Antibody Fv variants against an Enterococcus PTS fructose transporter subunit IIB

The starting design is an antibody Fv whose loops cover a helix and neighboring loops of subunit IIB of an Enterococcus PTS fructose transporter.

Target: MTKIVAVTACIAGIAHTYMAKANLEKFAKKKGLDIKVETQGAMGIENKLSISDVSEADVVIFAVDTNVSERGRFDGKPILTVGTSEVVKDGEETIDEAIALINK

Starting design: VH: QVQLQQSGPRLVRPSQTLSLTCAISGDSINREFSFYSWIRQSPSRGLEWLGRTFRFKGFTNKYAVSVESRITVNPDTSRNQFTLQLNSVTPEDTALYYCAREVIDIETLTEEEYWGQGTLVTVSS VL: QSALTQPASVSGSPGQSITISCTGTSSDIGSYTEVHWYQQHPDKAPKVLLYEDDIRASGVSSRFSGSKSGNTASLTISGLQAEDQADYHCQSILEDDIAVFGGGTKLTVL

The two are predicted to dock like this:
């Protein structure tokens, strides 16, 4: 089963971090994919991705409007970077783009 | 149907604390991803955002710089309402005060916003 | 504290399109801020028209549209109607999650 890990983080509008997370989870579930999402928002880092989570992932999504904290965890993985607003507007396209990175 | 009902005094003397209440009906103040704000309006300053409390697991507050030393916004979950306290008022605080509630539904990615009808508060000796 | 700059008034005839501007500094309006637009009829509370620069609130006519370029946000009303006569306010949600309003624009439909 394809495994995706993601980080969501935004500067403005506290809820964008969580809206992006919810939309990524919705469309990954719709496509039968495994996803784990860490948020870096108003409450700090939540659902922090472990070393094994990242190691097992086929692709990483950064749905972010700011820098990702502890970015070194993701070194060596294929990474799709998009803004939080793009994920909120079209989570399915975001998932499809991430899947496309796996096969490159 | 969600409604906001404002209450509080219409006349407050200089140096006192202005206290207003906004009662919520039709939904819980504990609804996740909800914002509870106070805004005021006057002919000289127009609309002025004062501050808000935000519900996510608990409540977190943000205040406008111009009033942050004098303002408190408090949720009261037992009464399903939130309050404004503005300390040390002067005649410059005379305005029409509104409460507002914004709710973000993260499942549908939609926002709804509700305003109280306003309370005109005069600060005068 | 800075306010966003709006024209004090604009006017148009029924059926025309009009645009109301809202300008701030780069910290007030930019890529990482969100602009909301409100309509306010006399003696009524403001009603949200657009949020996040260009997303229409529920029940808002497609005649209302928004855009943001550089440090200026714009509200466009097409097919102007008499009931559009009202005050219009822009609000920006800043990077630190503080909100600021513009001075408001009175729209007259002639």
């Amino acid at each position: 089963m394809t495994k995706i890990v993601a980080v969501t983080a935004c500067i403005a509008g506290i809820a964008h971090t969580y809206m992006a997370k919810a939309n990524l989870e919705k469309f990954a579930k719709k496509k039968g994919l495994d996803i784990k999402v860490e948020t870096q928002g108003a409450m700090g880092i939540e659902n922090k991705l472990s070393i094994s989570d990242v190691s097992e992932a086929d692709v990483v999504i950064f749905a972010v409007d700011t820098n990702v904290s502890e970015r070194g965890r993701f070194d060596g993985k294929p990474i799709l970077t998009v803004g939080t607003s793009e994920v909120v507007k079209d989570g399915e396209e975001t998932i499809d783009e991430a899947i496309a990175l796996i096969n490159k | 149907q969600v409604q906001l009902q404002q209450s509080g005094p219409r006349l407050v003397r200089p140096s006192q604390t202005l206290s207003l209440t906004c009662a919520i009906s039709g939904d819980s103040i504990n609804r996740e991803f909800s914002f509870y704000s106070w805004i005021r309006q006057s002919p000289s300053r127009g609309l002025e955002w004062l501050g808000r409390t935000f519900r996510f697991k608990g409540f977190t507050n943000k205040y406008a710089v111009s009033v942050e030393s004098r303002i408190t916004v408090n949720p009261d979950t037992s009464r399903n309402q939130f309050t404004l306290q503005l300390n040390s008022v002067t005649p410059e605080d005379t305005a029409l005060y509104y409460c507002a509630r914004e709710v973000i539904d993260i499942e549908t990615l939609t926002e709804e916003e509700y305003w109280g009808q306003g309370t005109l508060v005069t600060v005068s000796s | 504290q800075s306010a966003l700059t709006q024209p004090a008034s604009v006017s148009g005839s029924p059926g025309q399109s009009i645009t109301i501007s809202c300008t701030g500094t780069s910290s007030d309006i930019g890529s990482y801020t969100e602009v909301h637009w409100y309509q306010q009829h006399p003696d009524k509370a403001p009603k949200v028209l657009l949020y996040e620069d260009d997303i229409r609130a529920s029940g808002v006519s497609s005649r209302f549209s928004g855009s943001k370029s550089g440090n200026t946000a714009s509200l466009t009303i097409s097919g102007l109607q008499a009931e559009d006569q009202a005050d219009y306010h822009c609000q920006s949600i800043l990077e630190d999650d503080i909100a600021v309003f513009g001075g408001g624009t009175k729209l007259t439909v002639l």

All structures and binding changes are computed, not measured. Binder residues carry H: (heavy) or L: (light), target residues have no prefix, and numbering runs sequentially along each chain. The heavy chain covers the hydrophobic helix residues I14, A15, Y18 and M19 and reaches M43 and E46, while the light chain meets I11, H16 and D65. Each step is compared with its parent, the best design so far.

Step 1 is H:F54I/H:G58T/H:I106V. In CDR-H2, H:F54 rests on I14 and H:G58 has no stable contact; H:I106 in CDR-H3 touches M19. The predicted effect is positive, and the variant becomes the parent. H:V106 meets Y18 and M19, and L:D97 gains a hydrogen bond to the G13 backbone, while H:I54 and H:T58 make no lasting contact. No single substitution can be credited.

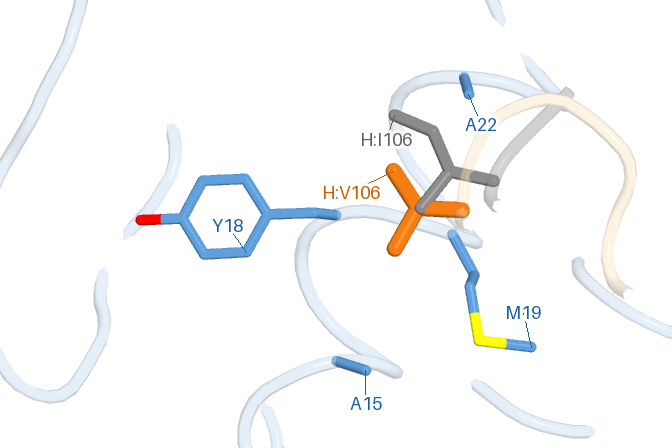
H:I106V near Y18 and M19, with the old side chain gray, the new one orange and target residues blue. Dashes in these pictures mark polar contacts in a single prediction; only those that persist from model to model count as bonds in the text.

Step 2, L:E34Y, replaces a CDR-L1 glutamate that touches and hydrogen-bonds to H16. It is expected to enhance affinity greatly and is carried forward. The tyrosine lies against A12 and H16 and hydrogen-bonds to T84, and L:D97 adds a bond to the I14 backbone. The ring probably fills this space better while retaining a polar tip.

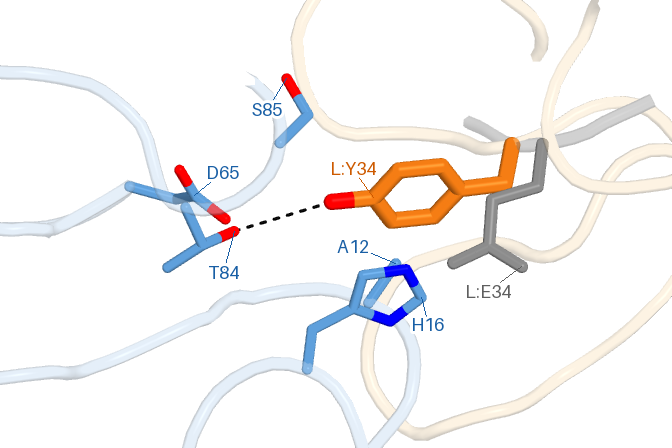
L:E34Y beside A12, H16 and T84.

Step 3 is H:I104L/H:V106L/L:T33F/L:Y34F. The two CDR-H3 residues cover A15, Y18 and M19, L:T33 grazes A12, and L:Y34 engages A12, H16 and T84. The predicted effect is strongly negative. The leucines keep the same partners and L:F33 reaches I11, but L:F34 trades A12 and the T84 bond for contact with S85. The missing hydroxyl may contribute, though its effect is not isolated.

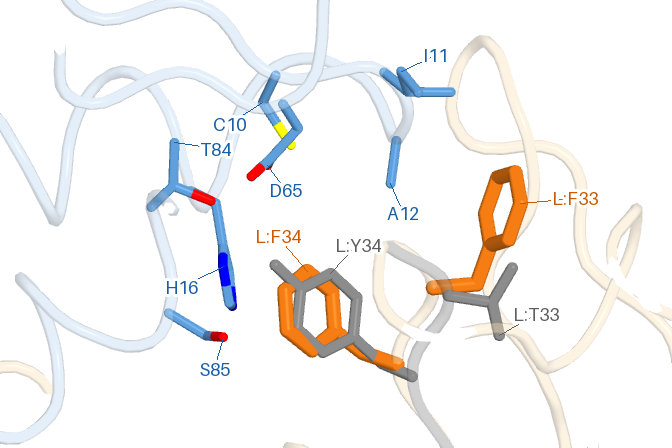
L:Y34F and L:T33F with I11, A12, H16, T84 and S85.

In step 4, H:F33W/L:Y32H/L:L94G alters a CDR-H1 ring on A15 and Y18, a CDR-L1 ring on I11 and D65, and a CDR-L3 leucine that skims A12. A large drop in affinity is predicted. H:W33 adds I14, but L:H32 loses I11 and L:D97 loses its bond to I14. Glycine may make CDR-L3 too flexible to hold that aspartate in place.

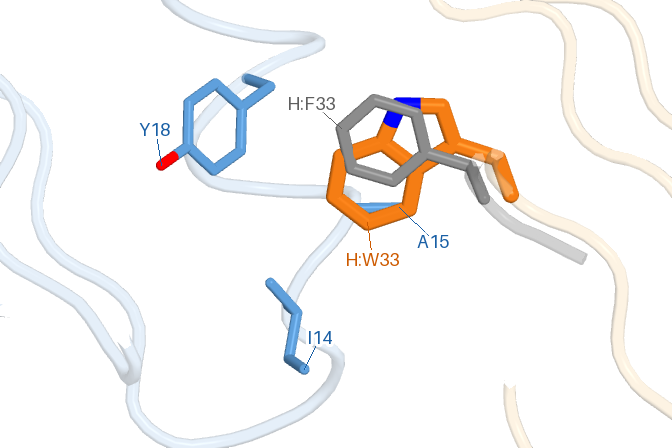
H:F33W next to I14, A15 and Y18.

Step 5 makes H:F56H in CDR-H2, where phenylalanine contacts I14, Y18 and M43. Predicted affinity is essentially unchanged, and the parent stays. Histidine gives up I14 and M43 but still touches Y18 and now hydrogen-bonds to it, plausibly an even exchange.

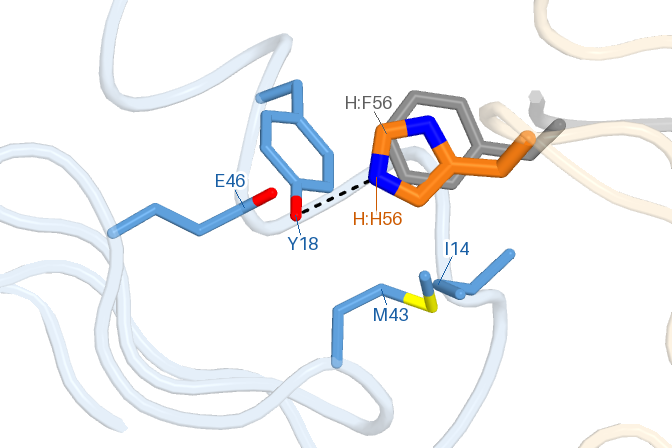
H:F56H among I14, Y18, M43 and E46.

Step 6 is H:F56H/H:K57R/H:T108E/L:L94G. Beside H:F56, H:K57 touches M43 and forms a salt bridge with E46; H:T108 has no stable contact, and L:L94 only skims A12. The set is expected to reduce affinity sharply. H:H56 and H:R57 both engage E46, but the Fv shifts and L:Y32 leaves I11 and D65. As in step 4, the glycine is a possible cause.

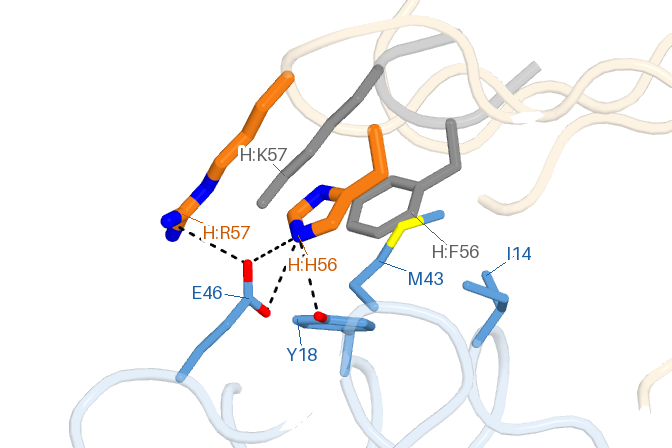
H:F56H and H:K57R with Y18, M43 and E46.

Step 7, L:Y32F, removes the hydroxyl from the ring lying on I11 and D65. The predicted effect is about neutral, so the tyrosine is retained. Phenylalanine touches only D65, which suggests that neither the hydroxyl nor this particular I11 contact is essential.

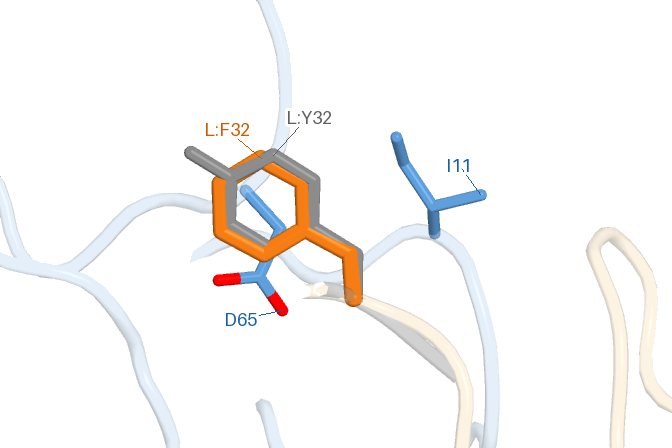
L:Y32F beside I11 and D65.

Step 8 combines H:V106M/L:Y32R/L:Y34H/L:E95I. The valine sits on Y18 and M19, the tyrosines span I11, A12, H16, D65 and T84, and L:E95 in CDR-L3 touches I11. Modelled affinity falls steeply. H:M106 adds A22, L:R32 pairs with D65 and L:H34 bonds to H16, but the Fv moves, and these light-chain positions lose I11, A12 and T84. The new salt bridge apparently cannot offset the lost packing.

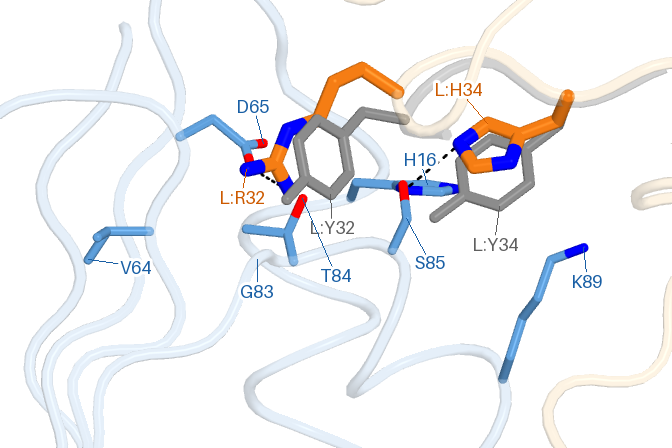
L:Y34H and L:Y32R near H16 and D65, with the parent overlaid on the new pose.

Step 9, L:E95L, changes only that glutamate on I11. The predicted effect is negative. Leucine also rests on I11, so the contacts do not explain the difference.

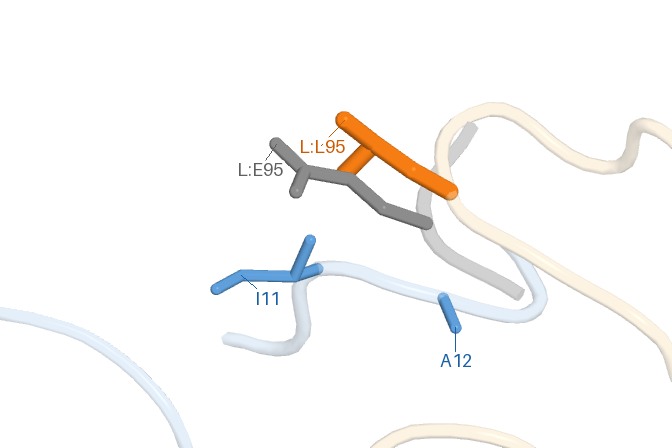
L:E95L next to I11 and A12.

Step 10 is H:I104V/H:V106Y/H:E107S/L:E95Q. H:I104 and H:V106 cover A15, Y18 and M19, H:E107 brushes A22, and L:E95 meets I11. The combination is expected to reduce affinity greatly. No reliable bound arrangement emerges, so new contacts cannot be assigned. Tyrosine might be too bulky against the helix, but that is conjecture.

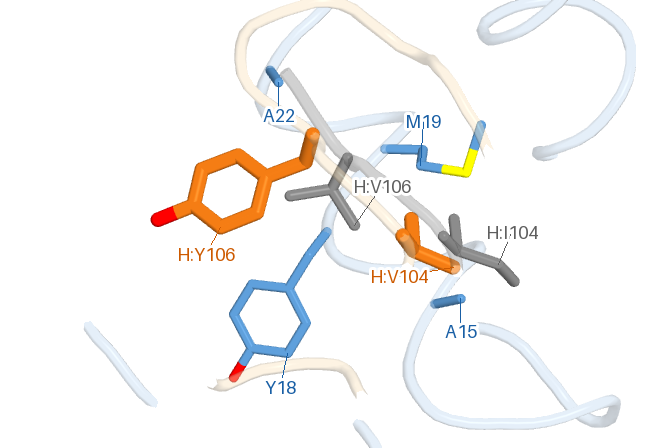
H:V106Y and H:I104V with A15, Y18, M19 and A22.

Step 11 introduces H:F33Y/H:I104H/H:V106L/L:D97Q. The three heavy-chain residues share the A15, Y18 and M19 surface, and L:D97 in CDR-L3 bonds to the backbone of G13 and I14. A strongly negative effect is predicted. The Fv repositions, with H:Y33 at M43 and E46, H:H104 on I14, H:L106 off M19 and L:Q97 bonded to the I11 backbone. Both the added polarity on a hydrophobic surface and the loss of the aspartate could be responsible.

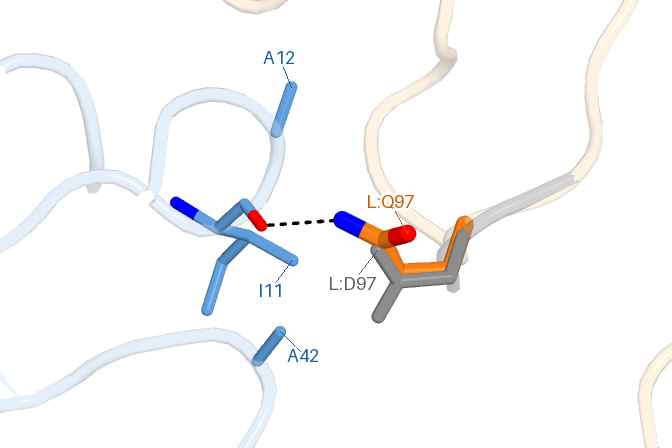
L:D97Q near I11, A12 and A42, with the parent overlaid on the new pose.

Step 12 isolates H:F33Y, at the ring touching A15 and Y18. This alone is expected to reduce affinity by a large margin. Tyrosine keeps Y18 but loses A15, and its hydroxyl is probably costly to bury in these nonpolar surroundings.

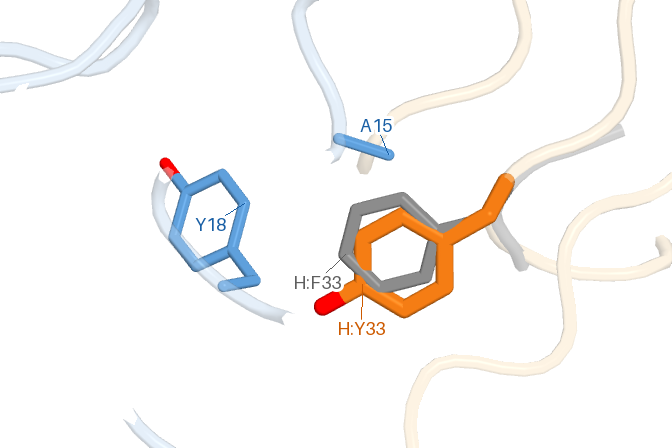
H:F33Y beside A15 and Y18.

Step 13, still built on the step 2 design, is H:I54F/H:F56H/H:K57R/H:V106I. H:I54 hardly reaches I14, H:F56 and H:K57 together contact I14, Y18, M43 and E46, and H:V106 lies on Y18 and M19. The predicted effect is positive, making this the new parent. H:F54 covers I14 and A42, H:H56 touches Y18 and M43 and hydrogen-bonds to E46, H:R57 keeps the salt bridge, and H:I106 retains both helix contacts. Fuller packing and the extra bond to E46 may both help. Since H:F56H/H:K57R also appears in step 6, the loss there more likely involves H:T108E or L:L94G.

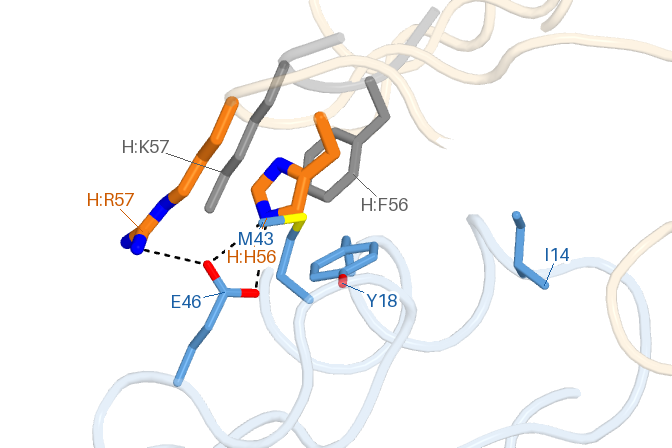
H:F56H and H:K57R among I14, Y18, M43 and E46.

Step 14, H:F54L/L:Y32K/L:L94G, replaces the ring on I14 and A42, the ring on I11 and D65, and the leucine grazing I11 and A12. Predicted affinity is much lower. The Fv shifts, H:L54 keeps only I14, L:K32 makes only glancing contacts, and L:Y34 loses a hydrogen bond to H16. Reduced aromatic packing and a looser loop are both plausible causes.

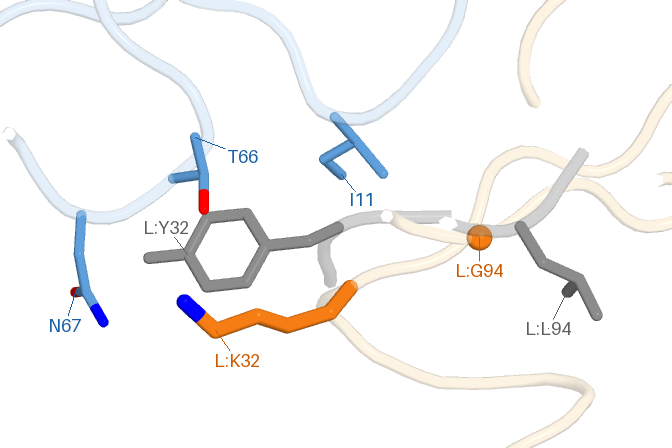
L:Y32K and L:L94G near I11, T66 and N67, with the parent overlaid on the new pose.

Step 15, L:D97E, lengthens the side chain bonded to the G13 and I14 backbone by one methylene. The predicted effect is large and negative. Glutamate touches I14 and A42 but makes neither bond, and the backbone bond between L:D96 and I11 also disappears. With charge unchanged, reach is the likely issue: aspartate seems to place its carboxylate just where backbone amides are exposed at the start of the helix.

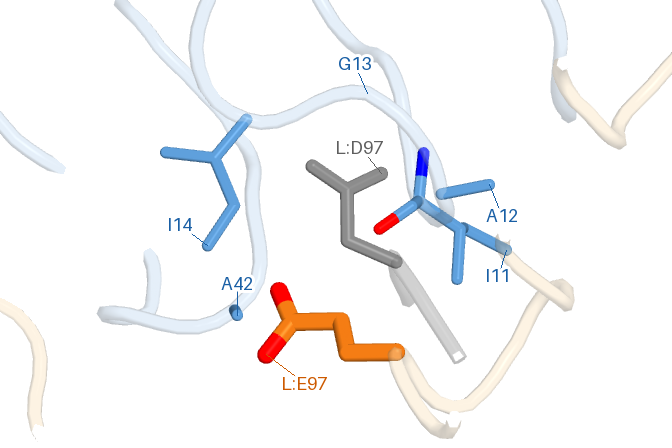
L:D97E with I11, G13, I14 and A42.

Step 16 is H:R57D/L:Y32R/L:Y34R/L:D97G. H:R57 pairs with E46, the tyrosines cover I11, A12, G13, H16 and D65, and L:D97 holds the G13 and I14 backbone. These substitutions are expected to reduce affinity severely. L:R32 bonds to T66 and L:R34 pairs with D65, but H:D57 puts a negative charge near E46 and L:G97 has no stable contact. Repulsion and lost backbone bonds probably outweigh the gains.

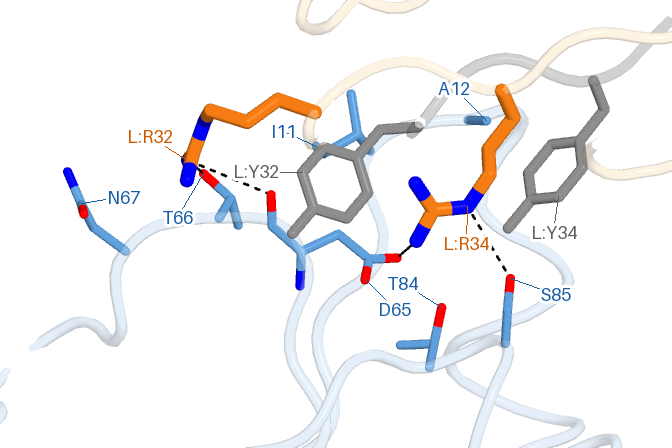
L:Y34R and L:Y32R near I11, A12, D65 and T66.

The best design overall comes from step 13 and has a far higher predicted affinity than the start. It carries H:F56H/H:K57R/H:G58T/L:E34Y, with H:F54 and H:I106 back at their starting identities, and its interface is modelled with confidence.

Final design: VH: QVQLQQSGPRLVRPSQTLSLTCAISGDSINREFSFYSWIRQSPSRGLEWLGRTFRHRTFTNKYAVSVESRITVNPDTSRNQFTLQLNSVTPEDTALYYCAREVIDIETLTEEEYWGQGTLVTVSS VL: QSALTQPASVSGSPGQSITISCTGTSSDIGSYTYVHWYQQHPDKAPKVLLYEDDIRASGVSSRFSGSKSGNTASLTISGLQAEDQADYHCQSILEDDIAVFGGGTKLTVL

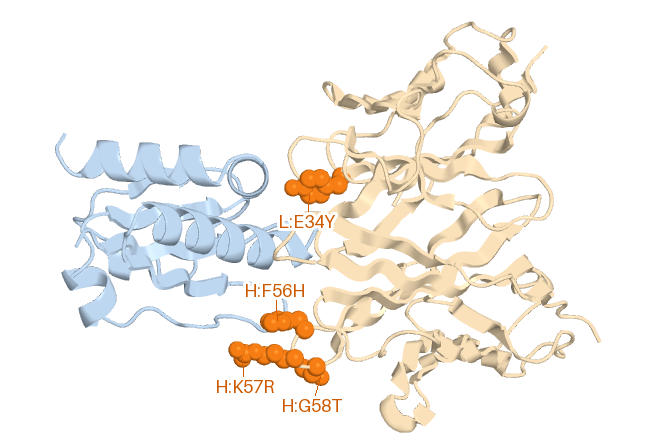
The final complex, with the target pale blue, the binder pale orange and side chains that differ from the start as orange spheres.

Against this target, the predictions favor nonpolar cover for the helix, bordered by well-placed polar groups. The clearest preferences come from single substitutions: tyrosine over glutamate at L:34 beside A12 and H16, aspartate over glutamate at L:97 against the G13 and I14 backbone, phenylalanine over tyrosine at H:33 on Y18 and, less strongly, glutamate over leucine at L:95. Grouped substitutions give weaker support for aliphatic residues at H:104 and H:106 on M19, phenylalanine at H:54 on I14, and a positive charge at H:57 facing E46. Tyrosine or phenylalanine serves at L:32, and phenylalanine or histidine at H:56. The predictions disfavor glycine at L:94, basic residues at L:32 or L:34 even when they pair with D65, and an acid facing E46, although each of these appears only alongside other substitutions.